The site on this Zn-ribbon domain-containing OB-fold protein poses a problem of mixed chemistry. Its strands expose aromatic rings, methionines and valines, while charged side chains and loop backbone lie close by. A binder has to cover the oily surface while compensating any polar groups it takes out of water.

Target sequence: MSQEKIGYEKPLPRPPEPELTAPFWDAAKRHELILPHCAHCDKFFWYPREACPRCLRSGWSWVTASGKARLHTYTVVRQPANPAFAEDVPYAFAVIQLAEGVRMMSNIVECDIPDGLEVNMPLEVVFDDIDSDWTLVKFKPASEN

Starting design, a three-helix minibinder of 63 residues: QSFMELGMAKLIARNLARSPGPEREKIKAMLRRHWREDLGMSDEEIRRAIREIDDWVERNANR

Modelled complex:
């Protein structure tokens, strides 16, 4: 029998959506990855801040990113918090290096955990629509062209 | 700077909620290293962010 997603609830934490980061999450719902870019420095930065961390100027903009990355480091979570999460383990909590020169935390999906993971492996973005309001930005092994 | 503004907050919160205490400590160790090395956060900023995460997780993930 296929599993149904009816009435079965895993806790889904809903942190506030600060105004500064709201555009990032709105773009994720459109399946777009955007990053802060300082035109003065001609560099991307992470995380979103009021001012560019290099030149301290405000007025940076959100710019669409390629979605290409590499796996920098990871840890494997093997135990679920409770039985509702039993099917989520094992999973990887990772730092990924985006082609645009910034690092961020994410999960690695669509591969064997841990056997399919290799530091520096190429990754590409995948958008996980966990419900109608929220899309998470995750990464999977990059497909060949 | 609030934890919720550090980027990826939604993903981080979900991962902490679905992980038991020992696994949360592994995740936090990676977060501290990332925040210091990749994001340039000070020790005080990191401590504050961890306190906010702990408070938030205790109120929300354990319910």
């Amino acid at each position: 029998m296929s599993q149904e997603k009816i009435g079965y609830e895993k806790p889904l934490p809903r942190p506030p959506e600060p105004e500064l980061t709201a555009p990032f999450w709105d773009a994720a719902k459109r399946h777009e990855l955007i990053l802060p870019h300082c035109a003065h420095c001609d560099k991307f930065f992470w995380y979103p801040r009021e001012a560019c961390p290099r030149c301290l100027r405000s007025g940076w903009s959100w710019v669409t990113a390629s979605g290409k990355a590499r796996l920098h480091t990871y840890t494997v979570v093997r135990q679920p918090a409770n039985p509702a999460f039993a099917e989520d383990v094992p999973y990887a909590f990772a730092v990924i290096q985006l082609a645009e020169g910034v690092r961020m935390m994410s999960n690695i999906v669509e591969c064997d955990i841990p056997d399919g993971l290799e530091v520096n492996m190429p990754l590409e973005v995948v958008f996980d629509d966990i419900d109608s309001d929220w899309t998470l930005v995750k990464f999977k092994p990059a497909s060949e062209n | 700077q609030s934890f919720m503004e550090l980027g990826m907050a939604k993903l981080i919160a979900r991962n902490l909620a679905r992980s038991p205490g020992p696994e949360r400590e592994k995740i936090k160790a990676m977060l501290r290293r990332h925040w210091r090395e990749d994001l340039g956060m000070s020790d005080e900023e990191i401590r504050r962010a961890i306190r906010e995460i702990d408070d938030w997780v205790e109120r929300n993930a354990n319910r």

Every structure and effect here comes from computational prediction, and none has been confirmed by experiment. All mutations are in the binder, and each step is built on and compared with the best design so far.

## Step 1: N15L, I27F, M30H

The N15L/I27F/M30H variant is predicted to bind far less tightly than the starting design. In the start, N15 on helix 1 hydrogen-bonds to target Y91 and N107. On helix 2, I27 touches target V77 and F93, and M30 lies across the strands around F93. The variant cannot be placed reliably, so its contacts are unknown. Leucine gives up side-chain hydrogen bonding, phenylalanine adds bulk and histidine adds polarity, and any of these could be responsible. I keep the starting design.

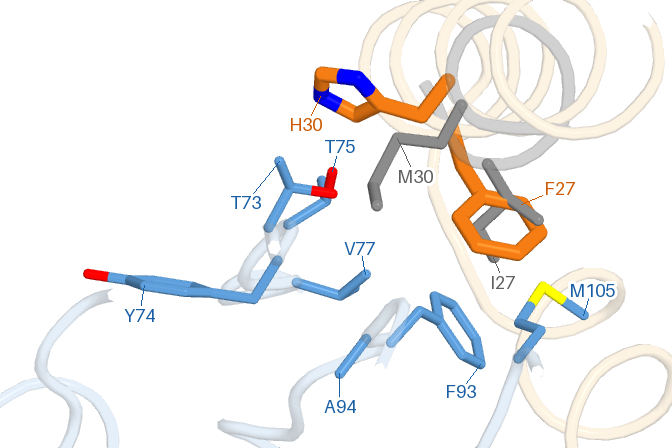
M30H and I27F near target T75, V77, F93 and M105, with old side chains gray, new ones orange and target residues blue. In every panel, a dashed line is a polar contact in that particular model; the text counts only contacts that most of the models share.

## Step 2: G7R, N15D, L31R

Against the target, the G7R/N15D/L31R variant is predicted to perform far worse. G7 on helix 1 only grazes target W46, Y47 and P48, while L31 on helix 2 rests against target F93 and M105. Again no dependable binding geometry emerges. Burying new charges, especially in place of L31, is a plausible cost, though the mutations are not separated. None is kept.

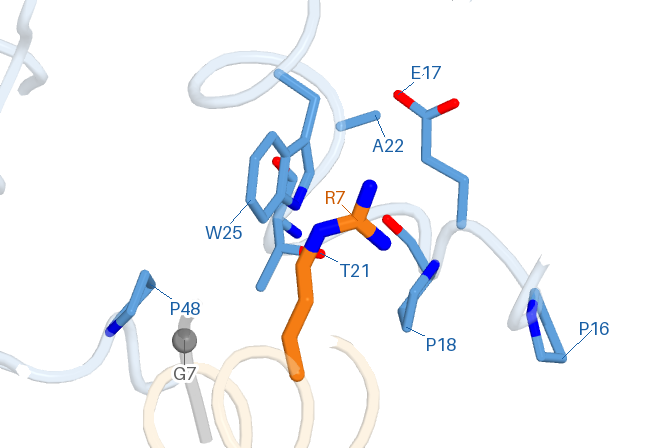
G7R laid onto the earlier design's pose, near target P18, T21, W25 and P48.

## Step 3: M8H, I27Y

M8H with I27Y — predicted call: worse. M8 on helix 1 sits against target F24, W46 and M104, and histidine trades that packing for a hydrogen bond to the backbone of target V137. Y27 keeps target F93 and exchanges V77 for M105. Binder M4 also leaves a cluster of target prolines. The new hydrogen bond may not repay the lost nonpolar contact, and the pair is dropped.

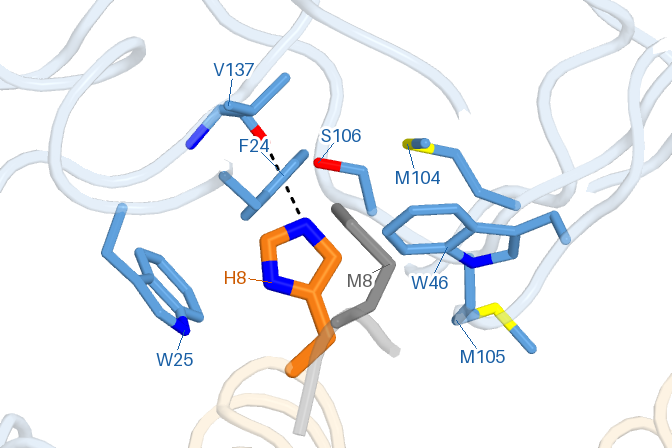
M8H among target F24, W46, M104 and V137.

## Step 4: L11F, E23L, M41E

The L11F, E23L and M41E substitutions together sharply reduce predicted affinity. L11 on helix 1 meets target F93, S106 and N107, and E23 on helix 2 hydrogen-bonds to the backbone of target R78 and Q79. Loop residue M41 just brushes target Y47. The variant's placement is too uncertain to read. Crowding at position 11 or the loss of hydrogen-bond acceptors at 23 could explain the result. The starting design stays.

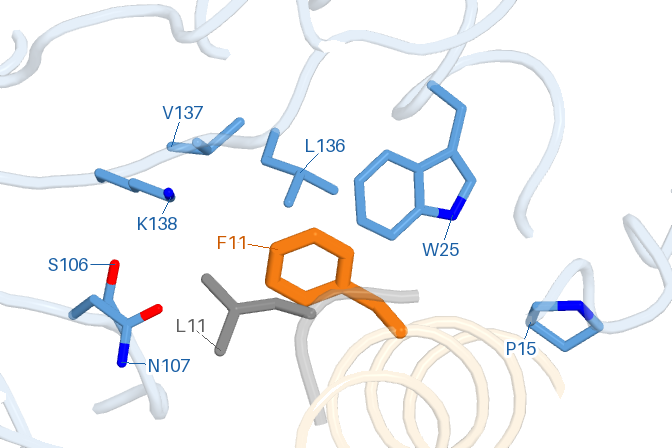
L11F laid onto the earlier design's pose, near target W25, S106, N107 and L136.

## Step 5: P20D, M30F, L31F

I'd call P20D/M30F/L31F a loser for predicted binding. P20, in the loop between helices 1 and 2, nestles against target Q79, P80 and A81, whereas aspartate scarcely reaches A81. Both phenylalanines keep their predecessors' partners, but the binder shifts and M4 loses the target prolines. The rings may force that movement, or the loop change may allow it. I keep none of them.

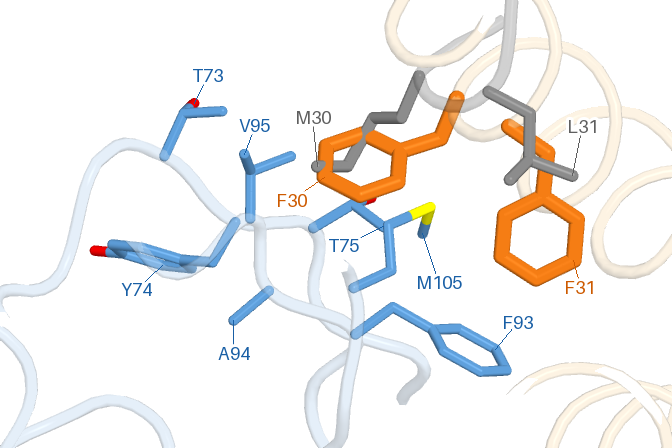
M30F and L31F over target Y74, F93, V95 and M105.

## Step 6: S19A

The S19A variant is predicted to bind more tightly than the starting design. Serine, in the loop after helix 1, hydrogen-bonds to target Y91, while alanine leans on target V77. Binder R14 gains contact with target I130, and M4 and E5 give up some proline contacts. A hydroxyl has to shed water to make its bond, so a plain methyl group may be the cheaper fit beside valine. S19A is carried forward.

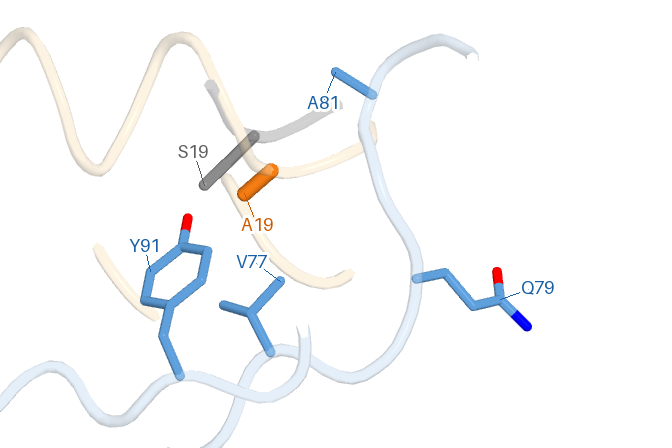
S19A beside target V77, Q79, A81 and Y91.

## Step 7: Q1M, D38Y, L39D

Against the target, the Q1M/D38Y/L39D variant performs worse in the prediction. D38, late in helix 2, forms a salt bridge with target R103. Tyrosine still touches R103 and bonds to the backbone of target G101, but cannot pair charges. L39D keeps target Y47 and loses W46, and binder H34 loses target V95. These losses probably outweigh the closer contact between N-terminal M1 and target Y47. The set is dropped.

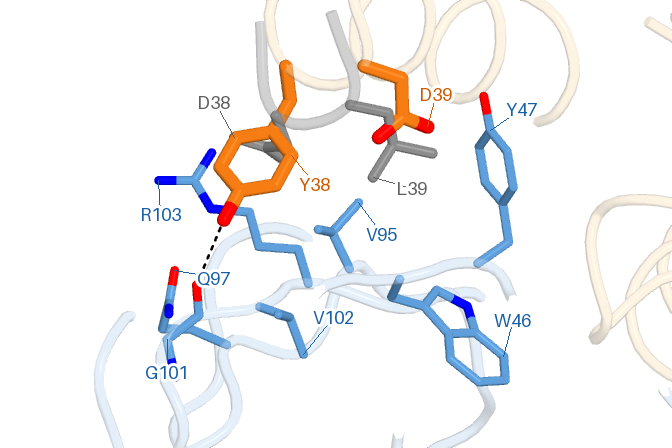
D38Y and L39D near target W46, Y47, G101 and R103.

## Step 8: E23D, I27V

E23D with I27V — predicted call: far worse. Each side chain is shortened by one carbon. D23 still touches target V77 and bonds to the backbone of R78, but no longer to Q79. V27 stays on target F93, while binder R14 and M41 lose target I130 and Y47, respectively. Reach appears to matter on this face of helix 2, though I cannot tell at which position. Neither mutation is kept.

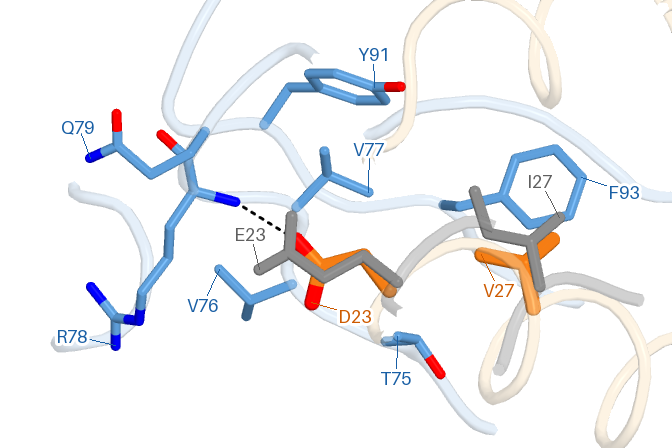
E23D and I27V near target V77, R78, Q79 and F93.

## Step 9: R24E

The R24E substitution greatly reduces computed affinity. Neither residue at this helix 2 position makes a lasting target contact, and the only other change is a new hydrogen bond from binder K26 to the backbone of target V76. The contacts do not explain the loss. An effect on the binder's own fold is possible, and R24 stays.

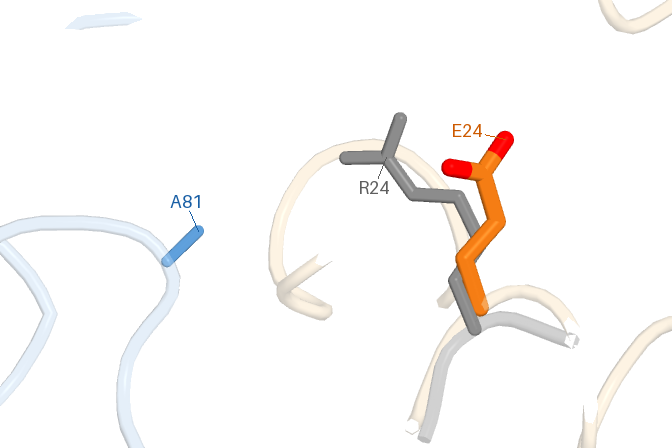
R24E with target A81.

## Step 10: E5K, N15S

I'd call E5K/N15S a loser for modelled binding. E5, in the N-terminal loop, touches target P16 and bonds through its backbone to target T21, whereas lysine only skims the surface. S15 preserves the hydrogen bonds to target Y91 and N107 but stops packing against Y91. Binder L11 picks up target N107 and K138, which apparently does not offset the looser fit at the mutated positions. Both mutations are dropped.

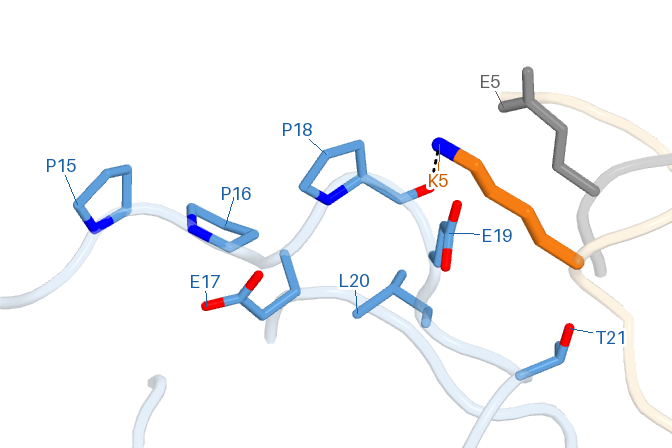
E5K near target P16, E19 and T21.

## Step 11: E5N, R14K, R24L

The E5N/R14K/R24L variant is expected to bind far less tightly than the best design so far. N5 reaches target T21, W25 and Y47 and hydrogen-bonds to W25. On helix 1, however, K14 almost loses the target I130 contact that arginine makes, and L6 and L11 leave target Y47 and F93, respectively. Position 24 still has no stable target partner. Both replacements of R24 accompany large losses, which makes it a suspect here. Nothing is kept.

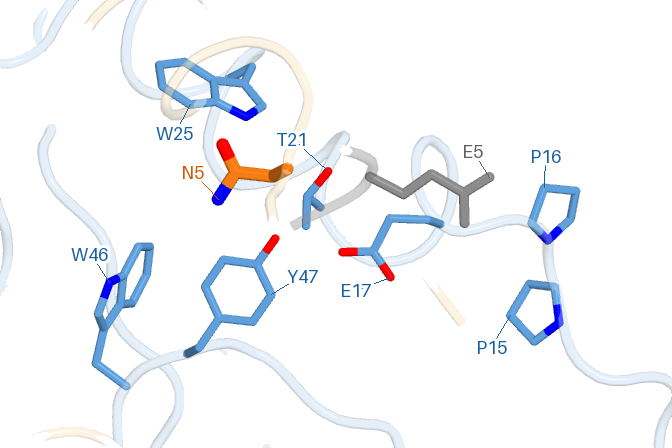
E5N near target P16, T21, W25 and Y47.

## Step 12: E5D, L31I

Against the target, the E5D/L31I variant is predicted to perform better. D5 leaves target P16, settles against T21 and W25, and hydrogen-bonds to W25, whose indole NH is a natural partner for a carboxylate. I31 keeps target F93 and M105. The binder shifts: L6 moves from target Y47 to W134, M8 gains target Y47 and M105, and L11 and I12 leave target F93.

Asparagine makes similar contacts in the losing variant of step 11, so the W25 bond alone does not guarantee a gain. The branched isoleucine may contribute too. Both mutations join S19A.

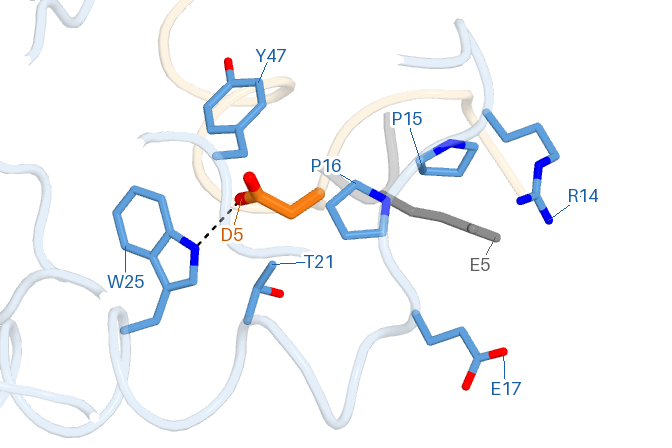
E5D near target P16, T21, W25 and Y47.

## Step 13: D38W, S42Y, E45W

D38W/S42Y/E45W — predicted call: far worse. Beforehand, D38 pairs with target R103, loop residue S42 has no regular partner, and E45 on helix 3 touches target K10. With aromatics at these positions, the model finds no trustworthy arrangement. As in step 7, removing the charge at 38 is a candidate cause, as is the added bulk. I discard the set.

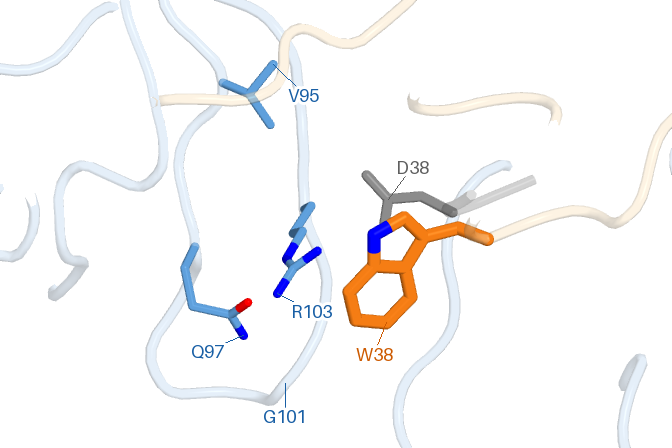
D38W laid onto the earlier design's pose, near target V95, Q97, G101 and R103.

## Step 14: P20S

The P20S substitution is about neutral for predicted affinity. Proline covers target Q79, P80 and A81, while serine keeps only Q79 and adds a backbone-to-backbone hydrogen bond with it. Binder E23 also gains target Q79 and I27 gains target V77, but A19 loses its backbone bond to target Y91. The gains and losses seem to cancel, and P20 stays.

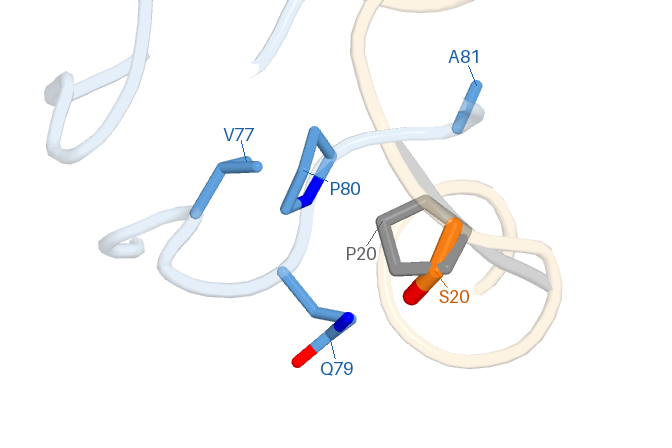
P20S beside target V77, Q79, P80 and A81.

## Step 15: Q1S, N60Y, R63Q

I'd call Q1S/N60Y/R63Q a winner for predicted binding. S1 loses glutamine's faint contact with target P15, position 60 on helix 3 has no persistent target contact before or after, and C-terminal Q63 only grazes target I130. Elsewhere, binder L39 gains target W46 and M8 loses target Y47. These small changes do not clearly explain the improvement, and no one mutation can be credited. All three are carried forward.

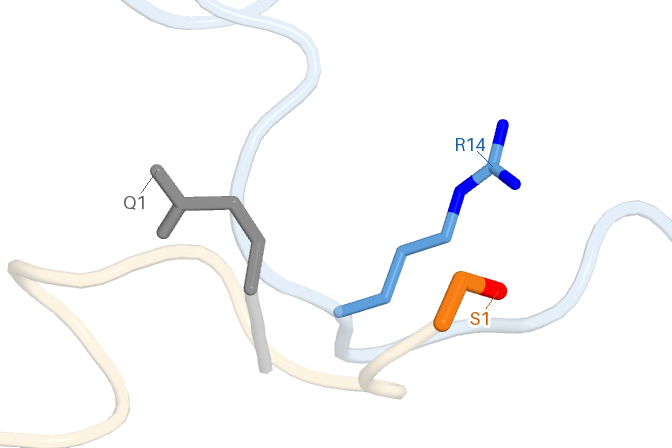
Q1S near target R14, with the old binder laid onto the new pose.

## Step 16: R14L, E45R

The R14L/E45R variant is predicted to bind less tightly than the best design so far. Leucine hardly reaches target I130, where arginine rests. R45 gains packing and a hydrogen bond with target Y47, but brings its positive charge close to target R49. The binder shifts, and although M4 and L6 gain contacts, D5 loses target T21 and W25. Shorter reach, repulsion and the displaced D5 may all contribute. Neither mutation is kept.

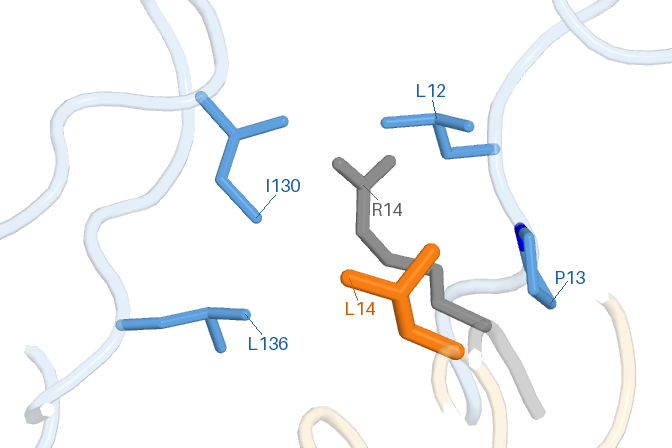
R14L among target L12, P13, I130 and L136.

## Step 17: A17L, E45K

Against the target, the A17L/E45K variant is predicted to perform on par with the best design so far. Position 17 on helix 1 only brushes target A81 and F85 with either side chain, and neither E45 nor K45 holds a target contact. Both positions appear peripheral enough to tolerate these mutations, which are not carried forward.

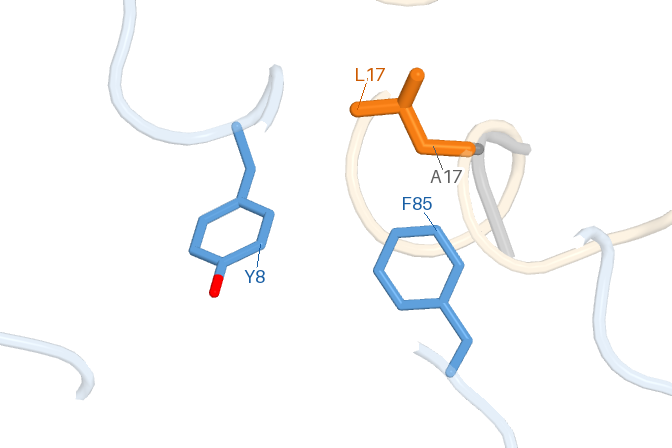
A17L with target Y8 and F85.

## What the predictions favor

The overall best is the design from step 15, carrying Q1S, E5D, S19A, L31I, N60Y and R63Q. Its predicted binding is far better than that of the start, and its interface is modelled with confidence.

Final sequence: SSFMDLGMAKLIARNLARAPGPEREKIKAMIRRHWREDLGMSDEEIRRAIREIDDWVERYANQ

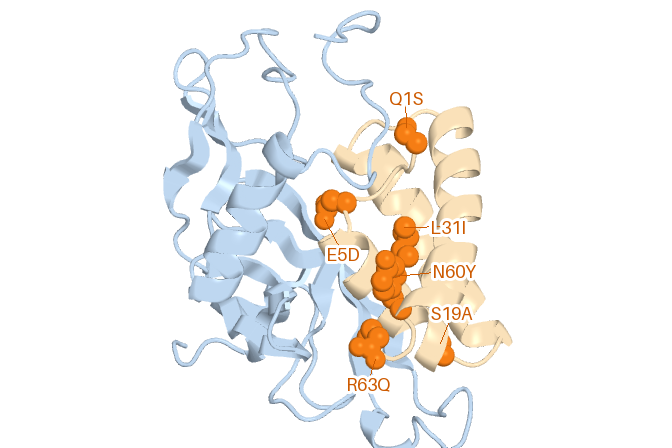
The whole final complex, with the target pale blue, the binder pale orange and side chains that differ from the start as orange spheres.

The predictions favor a nonpolar centre over target F93 and M105, supplied by binder M8, L11, I12, I27, M30 and I31, with H34 alongside. Aliphatic side chains and methionine suit it. Every variant that puts a ring or a charge at 8, 11, 27, 30 or 31 fares worse, although each carries more than one mutation.

Around that centre, the favored design matches polar partners: D5 with target W25 and Y47, N15 with target Y91 and N107, R18 with target D88, and D38 with target R103. Alanine at 19, against target V77, is the only gain isolated by a single mutation. Long side chains appear useful at 14 and 23, as does leucine at 39 beside target W46. Serine at 20 is tolerated, and so is leucine at 17 combined with lysine at 45.

The predictions argue against shortening E23 and I27 together and, less directly, against giving up the acid at 38 or placing an arginine close to target R49. They also favor keeping binder R24, where a charge reversal is very costly even though the residue makes no lasting contact with the target.